# Side-chain changes in a minibinder against an Enterobacteriaceae lipoprotein

The target is a putative lipoprotein from Enterobacteriaceae.

Target sequence: MKPVFDQAFTKVVTTPADALQPLIPAAQTFTQQLVMVGDYIAQQGTQVSFVANGIQFPTSQQASEYNKLIAPLPAQHQAFNQAWTTAVTATQ

Starting binder: DLFYLLLKLISIFKAVATKFYNMLMGDGPNTFSREQVDSLLKRIRYKSKALKDVSDSDDEEALEKLRSYMEEIEEEAEEEEEEEQ

All structures here, and the direction of every change in binding, are computed predictions that no measurement has confirmed.

## Helix 1 and the target's nonpolar surface

The first variant alters the binder by F13->Y, K14->R, F20->L and L41->A. F13 rests on target A27, T31 and F80, and K14 lies against F80 and W84 while hydrogen-bonding to N81. F20 meets target L34, and L41 meets V35 and G38. The predicted grip stays about as it was, so the starting binder remains the working design. R14 and L20 keep the old contacts, which may explain the tolerance, while Y13 has no steady partner and A41 only grazes the target.

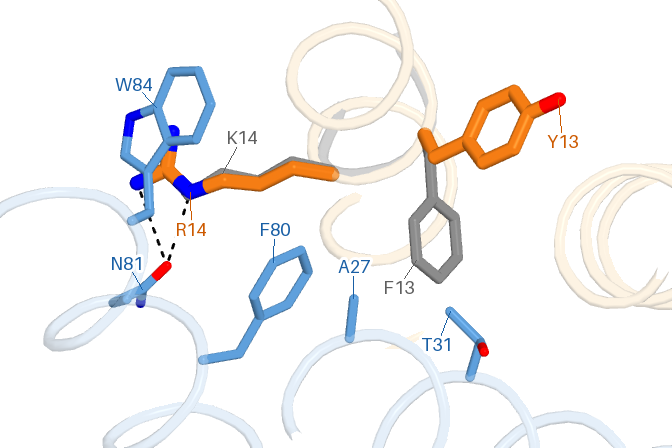
K14->R and F13->Y near target A27, T31, F80, N81 and W84, with old side chains gray, new ones orange and target residues blue. Throughout, dashed lines are the polar contacts of just the one model drawn; the text goes by what most predictions agree on, which may be fewer bonds.

Next come K14->A, Y21->R, S33->A and L41->I. Binder Y21 sits among target F30, L73, P74 and H77, S33 brushes F50, and K14 and L41 start as above. With these engineered in, the target is expected to find a looser partner. A14 keeps only F80, R21 keeps F30 and H77, A33 loses touch, and I41 meets target G38 and I41. Thinner packing at 14 and 21 is a plausible cause.

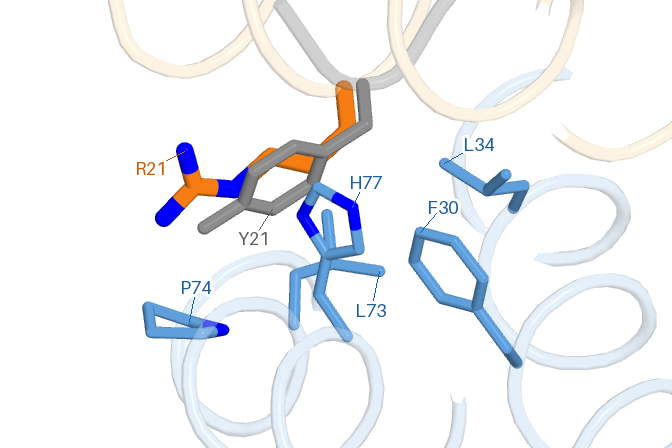
Y21->R beside target F30, L73, P74 and H77.

Another variant combines F3->Q, L24->E, F32->L and L51->Q. Binder F3 covers target L20, L24 covers V37 and I70, F32 covers F50, G54 and I55, and L51 covers I24. It is predicted to be a far worse binder than the working design. No reliable bound arrangement emerges, so there are no new contacts to read. Three nonpolar side chains become polar at once, and burying them would probably cost their favorable interactions with water.

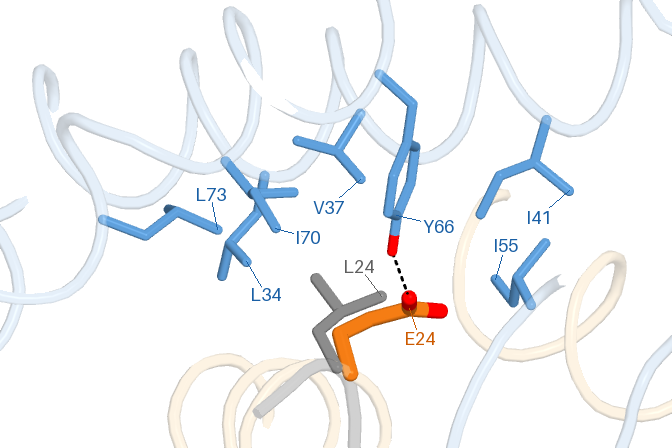
L24->E amid target L34, V37, Y66 and I70.

L24->Q is tried with L41->V, R45->Q and S48->H. Besides the contacts of L24 and L41, this puts in play binder R45, which lies on target V35 and forms a salt bridge with D39, and S48, which skims T31. Versus the working design, it binds far worse in the prediction. Q24 hydrogen-bonds to target Y66 but leaves I70, V41 keeps only G38, Q45 reduces the salt bridge to a hydrogen bond, and H48 reaches T31, Q32 and V35. Binder F32 also loses its packing. The new hydrogen bonds apparently cannot repay these losses.

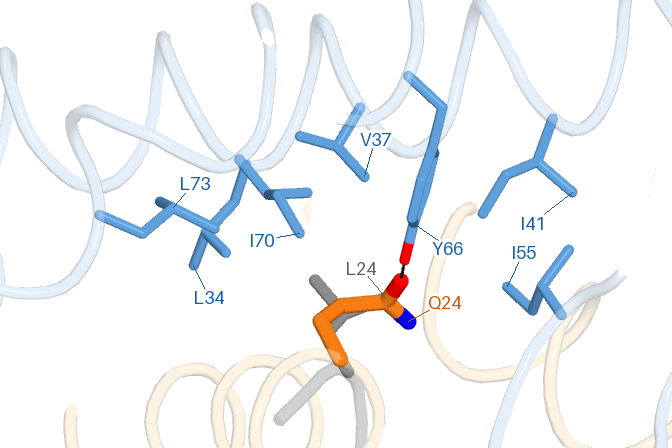
L24->Q amid target L34, V37, Y66 and I70.

## Helix 2 and the middle of the interface

R34->M and K52->A replace a binder arginine that hydrogen-bonds to the backbone of target G45 and leans on F50, and a lysine that hardly reaches Q28. The modelled binder performs like the working design. M34 lies across target I41, A42, G45 and F50, so nonpolar packing may make up for the hydrogen bond. A52 stays marginal.

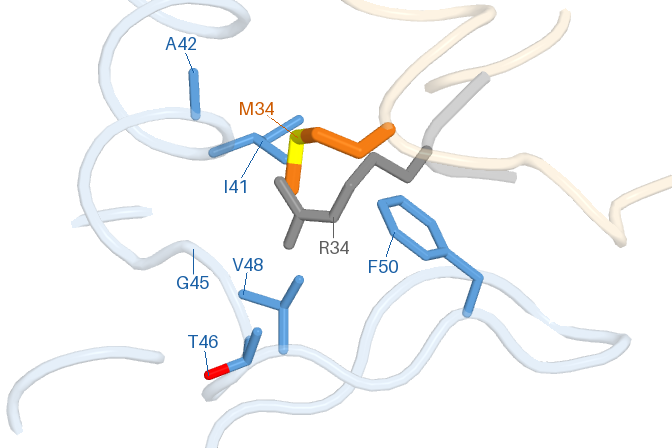
R34->M near target I41, A42, G45 and F50.

Binder I44 touches target T31, while S55 touches I24 and hydrogen-bonds to Q28. Carrying I44->L and S55->N, the computed complex appears about as stable as before. L44 adds target L34, and N55 keeps I24 without the hydrogen bond. These may be small effects or offsetting ones.

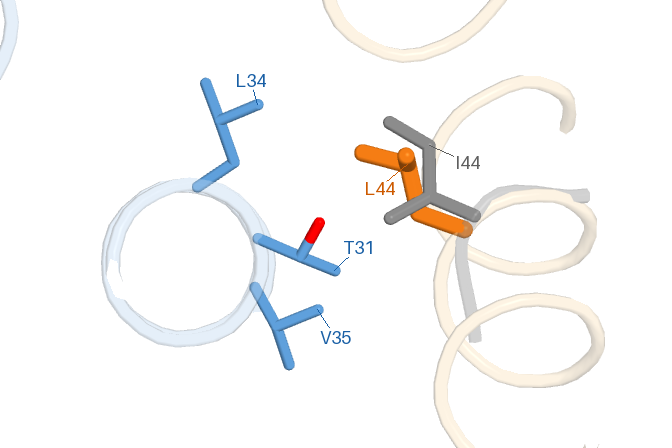
I44->L beside target T31, L34 and V35.

The binder is now altered by Y21->Q and R34->M, replacing the ring among target F30, L73, P74 and H77 and the arginine at G45 and F50. Its predicted grip loosens. M34 packs as it did earlier, and Q21 hydrogen-bonds to H77 but gives up L73 and P74. Since R34->M was tolerated before, suspicion falls on position 21, where neither glutamine nor arginine covers the surface that tyrosine does.

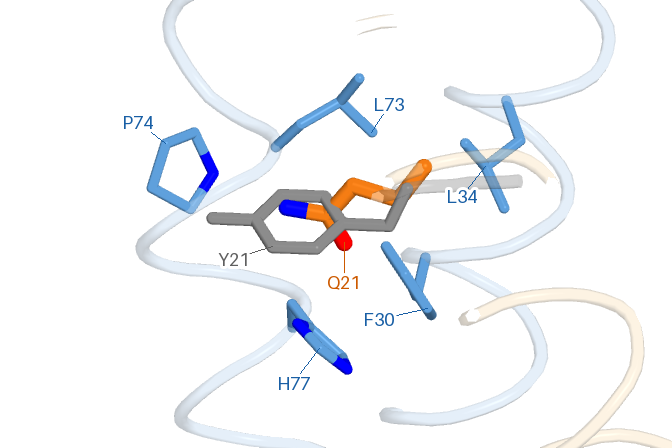
Y21->Q beside target F30, L73, P74 and H77.

Binder S11 rests on target W84, and binder V37 only just reaches I41 and F50. With S11->G and V37->F, the target is predicted to find a tighter partner, and this becomes the working design. G11 largely withdraws from W84, while F37 spreads over target G38, I41, A42 and F50. Glycine and alanine leave room on a helix surface, and the ring plausibly fills it, although neither change is tested alone.

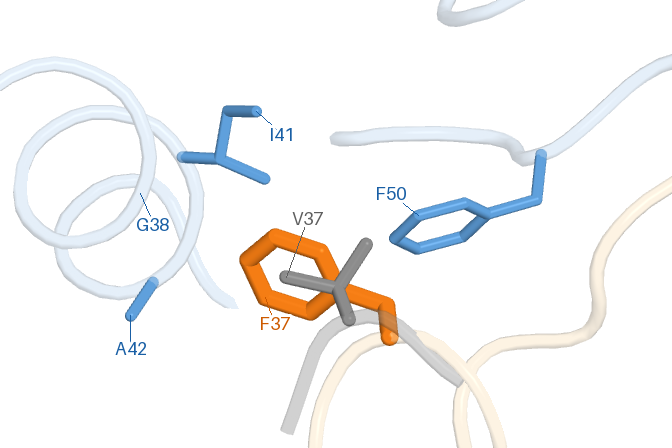
V37->F against target G38, I41, A42 and F50.

On this new background come L6->E, G26->Y, I44->R and R45->L. Binder L6 now touches target I24, G26 skims N53, I44 meets L34, and R45 holds V35 and D39. The variant is predicted to be a far worse binder. E6 shifts to target L20, Y26 and R44 find no steady partner, and L45 makes only glancing contact. The lost salt bridge may matter, as may new charges beside nonpolar surface.

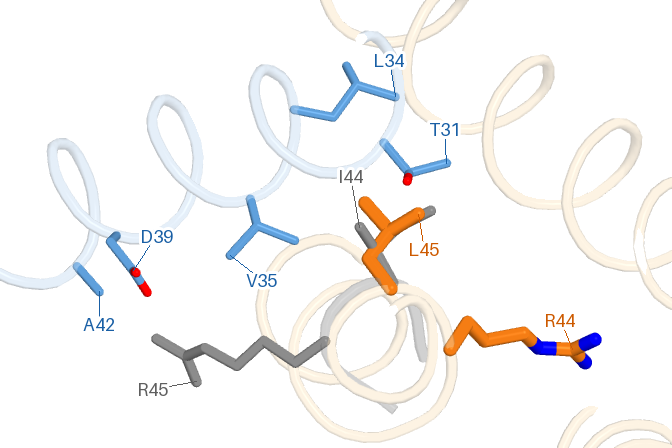
R45->L and I44->R near target T31, L34, V35 and D39.

## Around target F80, T31 and G38

The next set is I10->L, K14->R, F20->V and K52->I. Binder I10 contacts target L23, F80 and W84, K14 contacts F80, N81 and W84, F20 spans L34 and G38, and K52 brushes Q28. Versus the working design, the set is computed to bind worse. L10 keeps only L23, R14 retains the N81 hydrogen bond, I52 stays marginal, and V20 scarcely reaches L34. Valine is short and less suited to a helix than leucine, which makes position 20 a reasonable suspect.

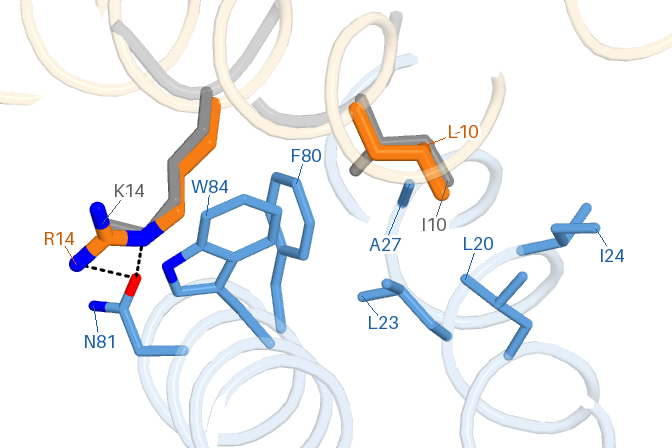
I10->L and K14->R near target L23, F80, N81 and W84.

K14->H and F20->P revisit the binder residues at target F80, N81 and W84 and at L34 and G38. In the prediction, this binder underperforms the working design by a wide margin. H14 still bonds to N81 but misses W84, and P20 has no steady contact. Proline lacks the backbone NH that a helix needs, so it may distort helix 1. Consistent with that, binder A17 loses target F30.

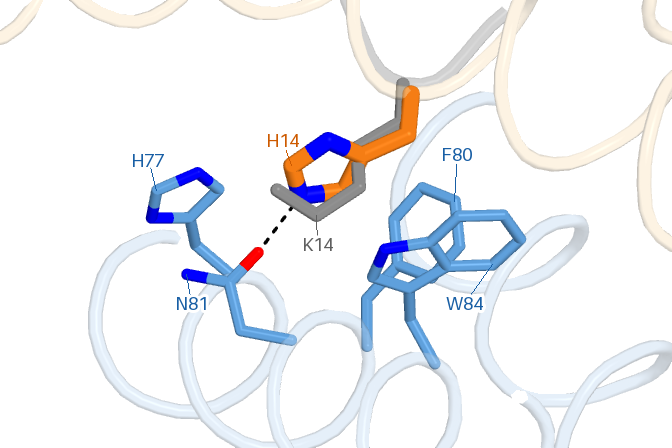
K14->H beside target H77, F80, N81 and W84.

S33->M and S48->H replace binder serines that graze target F50 and target T31 and V35, respectively. The modelled complex appears about as stable as the working design. M33 finds no partner, while H48 settles on T31, Q32 and V35, so extra contact need not bring a gain. This also suggests that H48 was not the main problem in the earlier variant containing L24->Q.

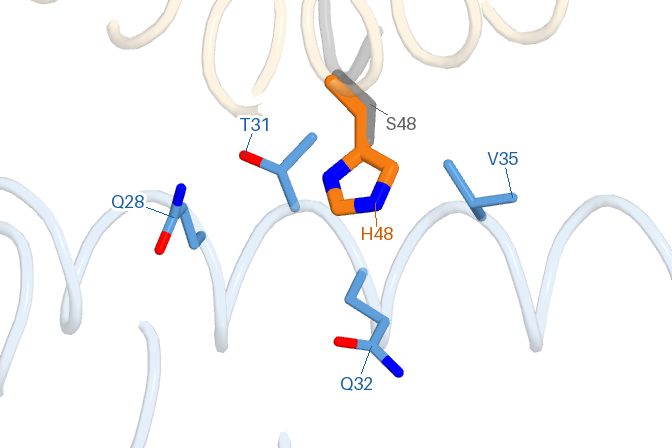
S48->H near target Q28, T31, Q32 and V35.

The binder is altered by K14->E, R34->V, F37->N and L41->Y. K14 and R34 hydrogen-bond to target N81 and to the G45 and V48 backbone, F37 covers G38, I41, A42 and F50, and L41 meets G38. The predicted grip is greatly loosened. E14 and V34 keep some packing without those hydrogen bonds, N37 retains only target I41, and Y41 lies on G38, D39 and A42. Several losses coincide, so none can take the blame alone.

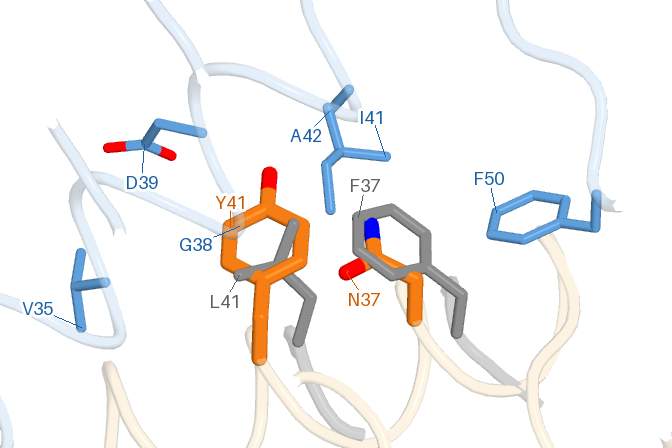
F37->N and L41->Y near target G38, D39, I41, A42 and F50.

I10->L and K14->R return, now with F13->L and S48->R. Binder I10 and K14 sit against target F80 and W84, while F13 and S48 only skim T31. The target is expected to find this a tighter partner, and it becomes the working design. L10 and R14 behave as before, and L13 packs against T31. R48 lies along target T31 and Q32, hydrogen-bonding to T31 and the Q28 backbone. Arginine's reach and hydrogen-bond donors plausibly suit this polar patch, though L13 may share the credit. The result also strengthens the suspicion about F20->V.

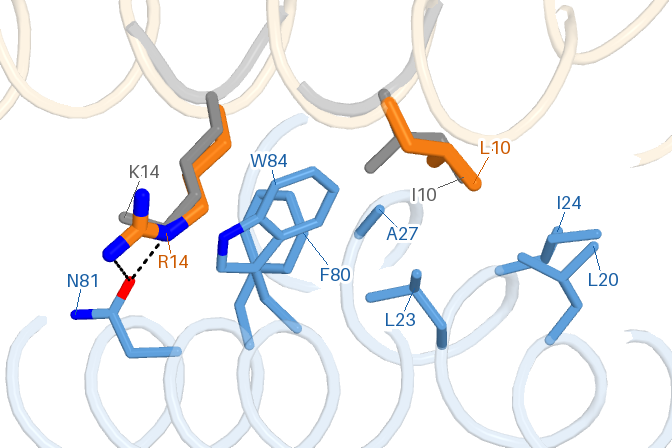
I10->L and K14->R near target L23, F80, N81 and W84.

Binder L41 now meets target V35 and G38, and I44 is in light contact with T31, L34 and V35. With L41->R and I44->V, the variant is predicted to be about as good a binder as the working design. R41 gives up V35 for a salt bridge to D39, perhaps an even trade, and V44 remains marginal.

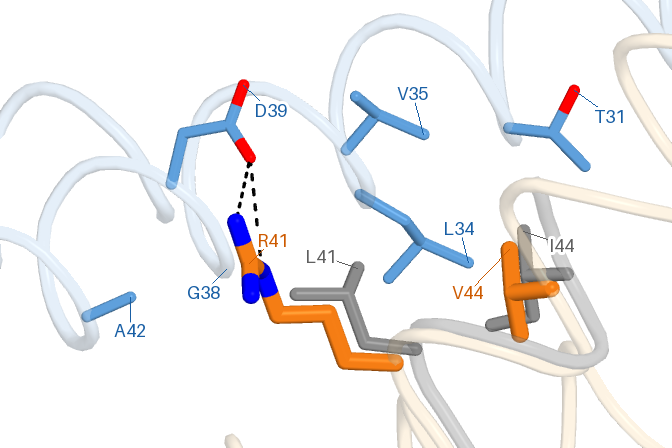
L41->R and I44->V near target T31, V35, G38 and D39.

## The rim and outer surface

V16->S and E79->A change binder residues with no steady target contact. Versus the working design, the variant is predicted to bind about equally well. Neither replacement engages the target, which probably explains the indifference.

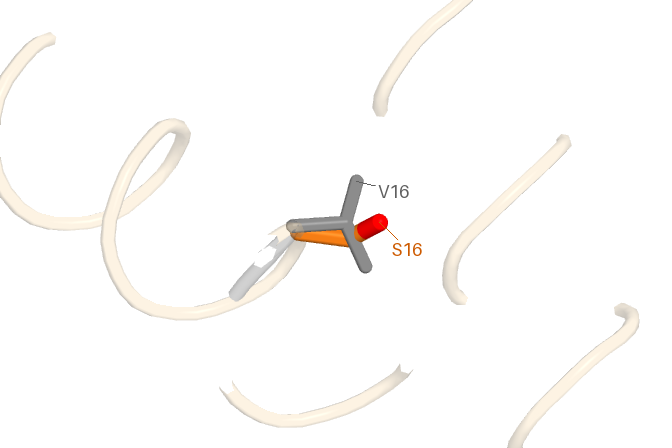
V16->S, with no target residue close enough to draw.

F3->P, F20->L, F37->V and A77->D come together. Binder F3 covers target A17 and L20, F20 covers L34 and G38, F37 covers G38, I41 and F50, and A77 makes no steady contact. The modelled binder performs like the working design. P3 and V37 barely reach the target, L20 keeps L34, and D77 stays clear. Proline is generally easier to accommodate in a helix's first turn. The contacts do not explain why losing F37 costs so little, which cautions against crediting that ring alone for the earlier gain.

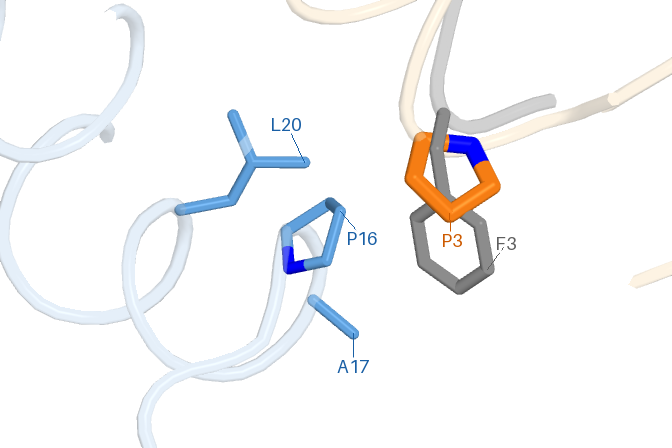
F3->P beside target P16, A17 and L20.

Binder M23 brushes target G54, and E80 has no steady partner. Carrying M23->L and E80->D, the computed complex appears as stable as the working design. Neither new residue holds the target, and there was probably little to lose.

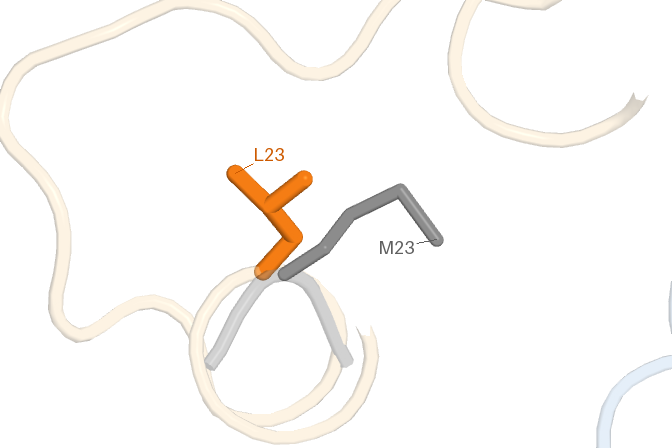
M23->L, with no target residue close enough to draw.

The binder is altered by F3->I, at target A17 and L20, and by P29->K, at a loop position without steady contact. Its predicted grip is essentially unchanged. I3 keeps both partners and adds P16, while K29 grazes target A52. Binder D27 and G28 gain backbone hydrogen bonds to A52, and the contacts leave unclear why these bring no benefit.

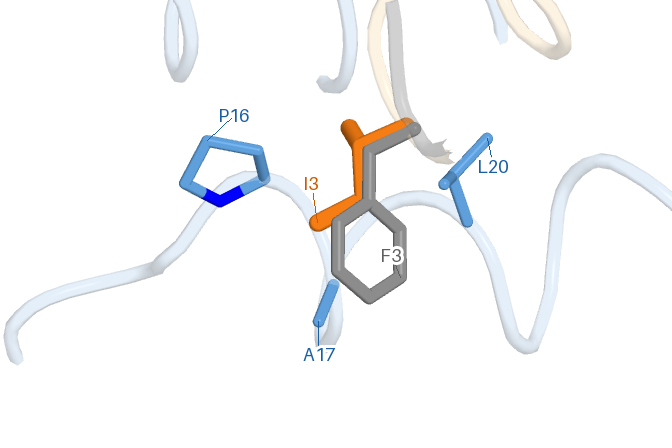
F3->I beside target P16, A17 and L20.

## The interface as a whole

The best design carries S11->G and V37->F, together with I10->L, F13->L, K14->R and S48->R. It is predicted to bind far better than the starting binder, with a confidently modelled interface.

Final binder: DLFYLLLKLLGILRAVATKFYNMLMGDGPNTFSREQFDSLLKRIRYKRKALKDVSDSDDEEALEKLRSYMEEIEEEAEEEEEEEQ

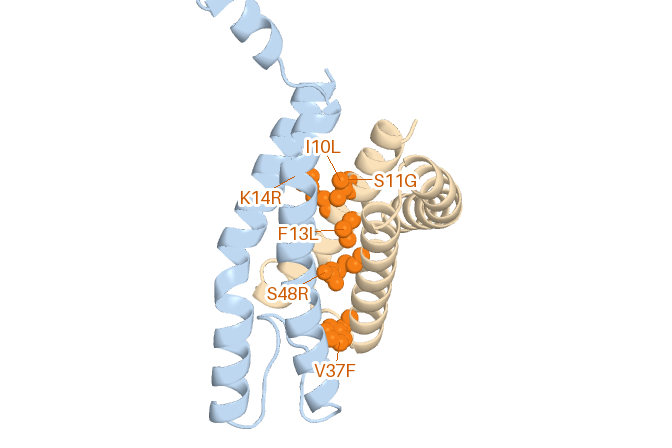
The final complex, with the target pale blue, the binder pale orange and side chains that differ from the start as orange spheres.

Along helix 1, the predictions favor tyrosine at binder position 21 against target F30, L73, P74 and H77, and a nonpolar residue at 24 against target V37. Position 20 suits phenylalanine or leucine on target L34. Position 14 suits lysine or arginine, long enough to lie on F80 and W84 while hydrogen-bonding to N81.

Along helix 2, they favor keeping R45 opposite target D39. The best design also has R48 bonded to target T31 and the Q28 backbone, L13 beside T31, and F37 over G38, I41 and F50, though none is tested alone and valine at 37 is tolerated in one combination. Positions 3, 34 and 41 accept some variety, and the changes tried away from the interface make little difference.

The changes to avoid, as inferred from variants with several changes each, are polar replacements at 21 or 24, valine or proline at 20, short or acidic residues at 14, and loss of the salt bridge at 45.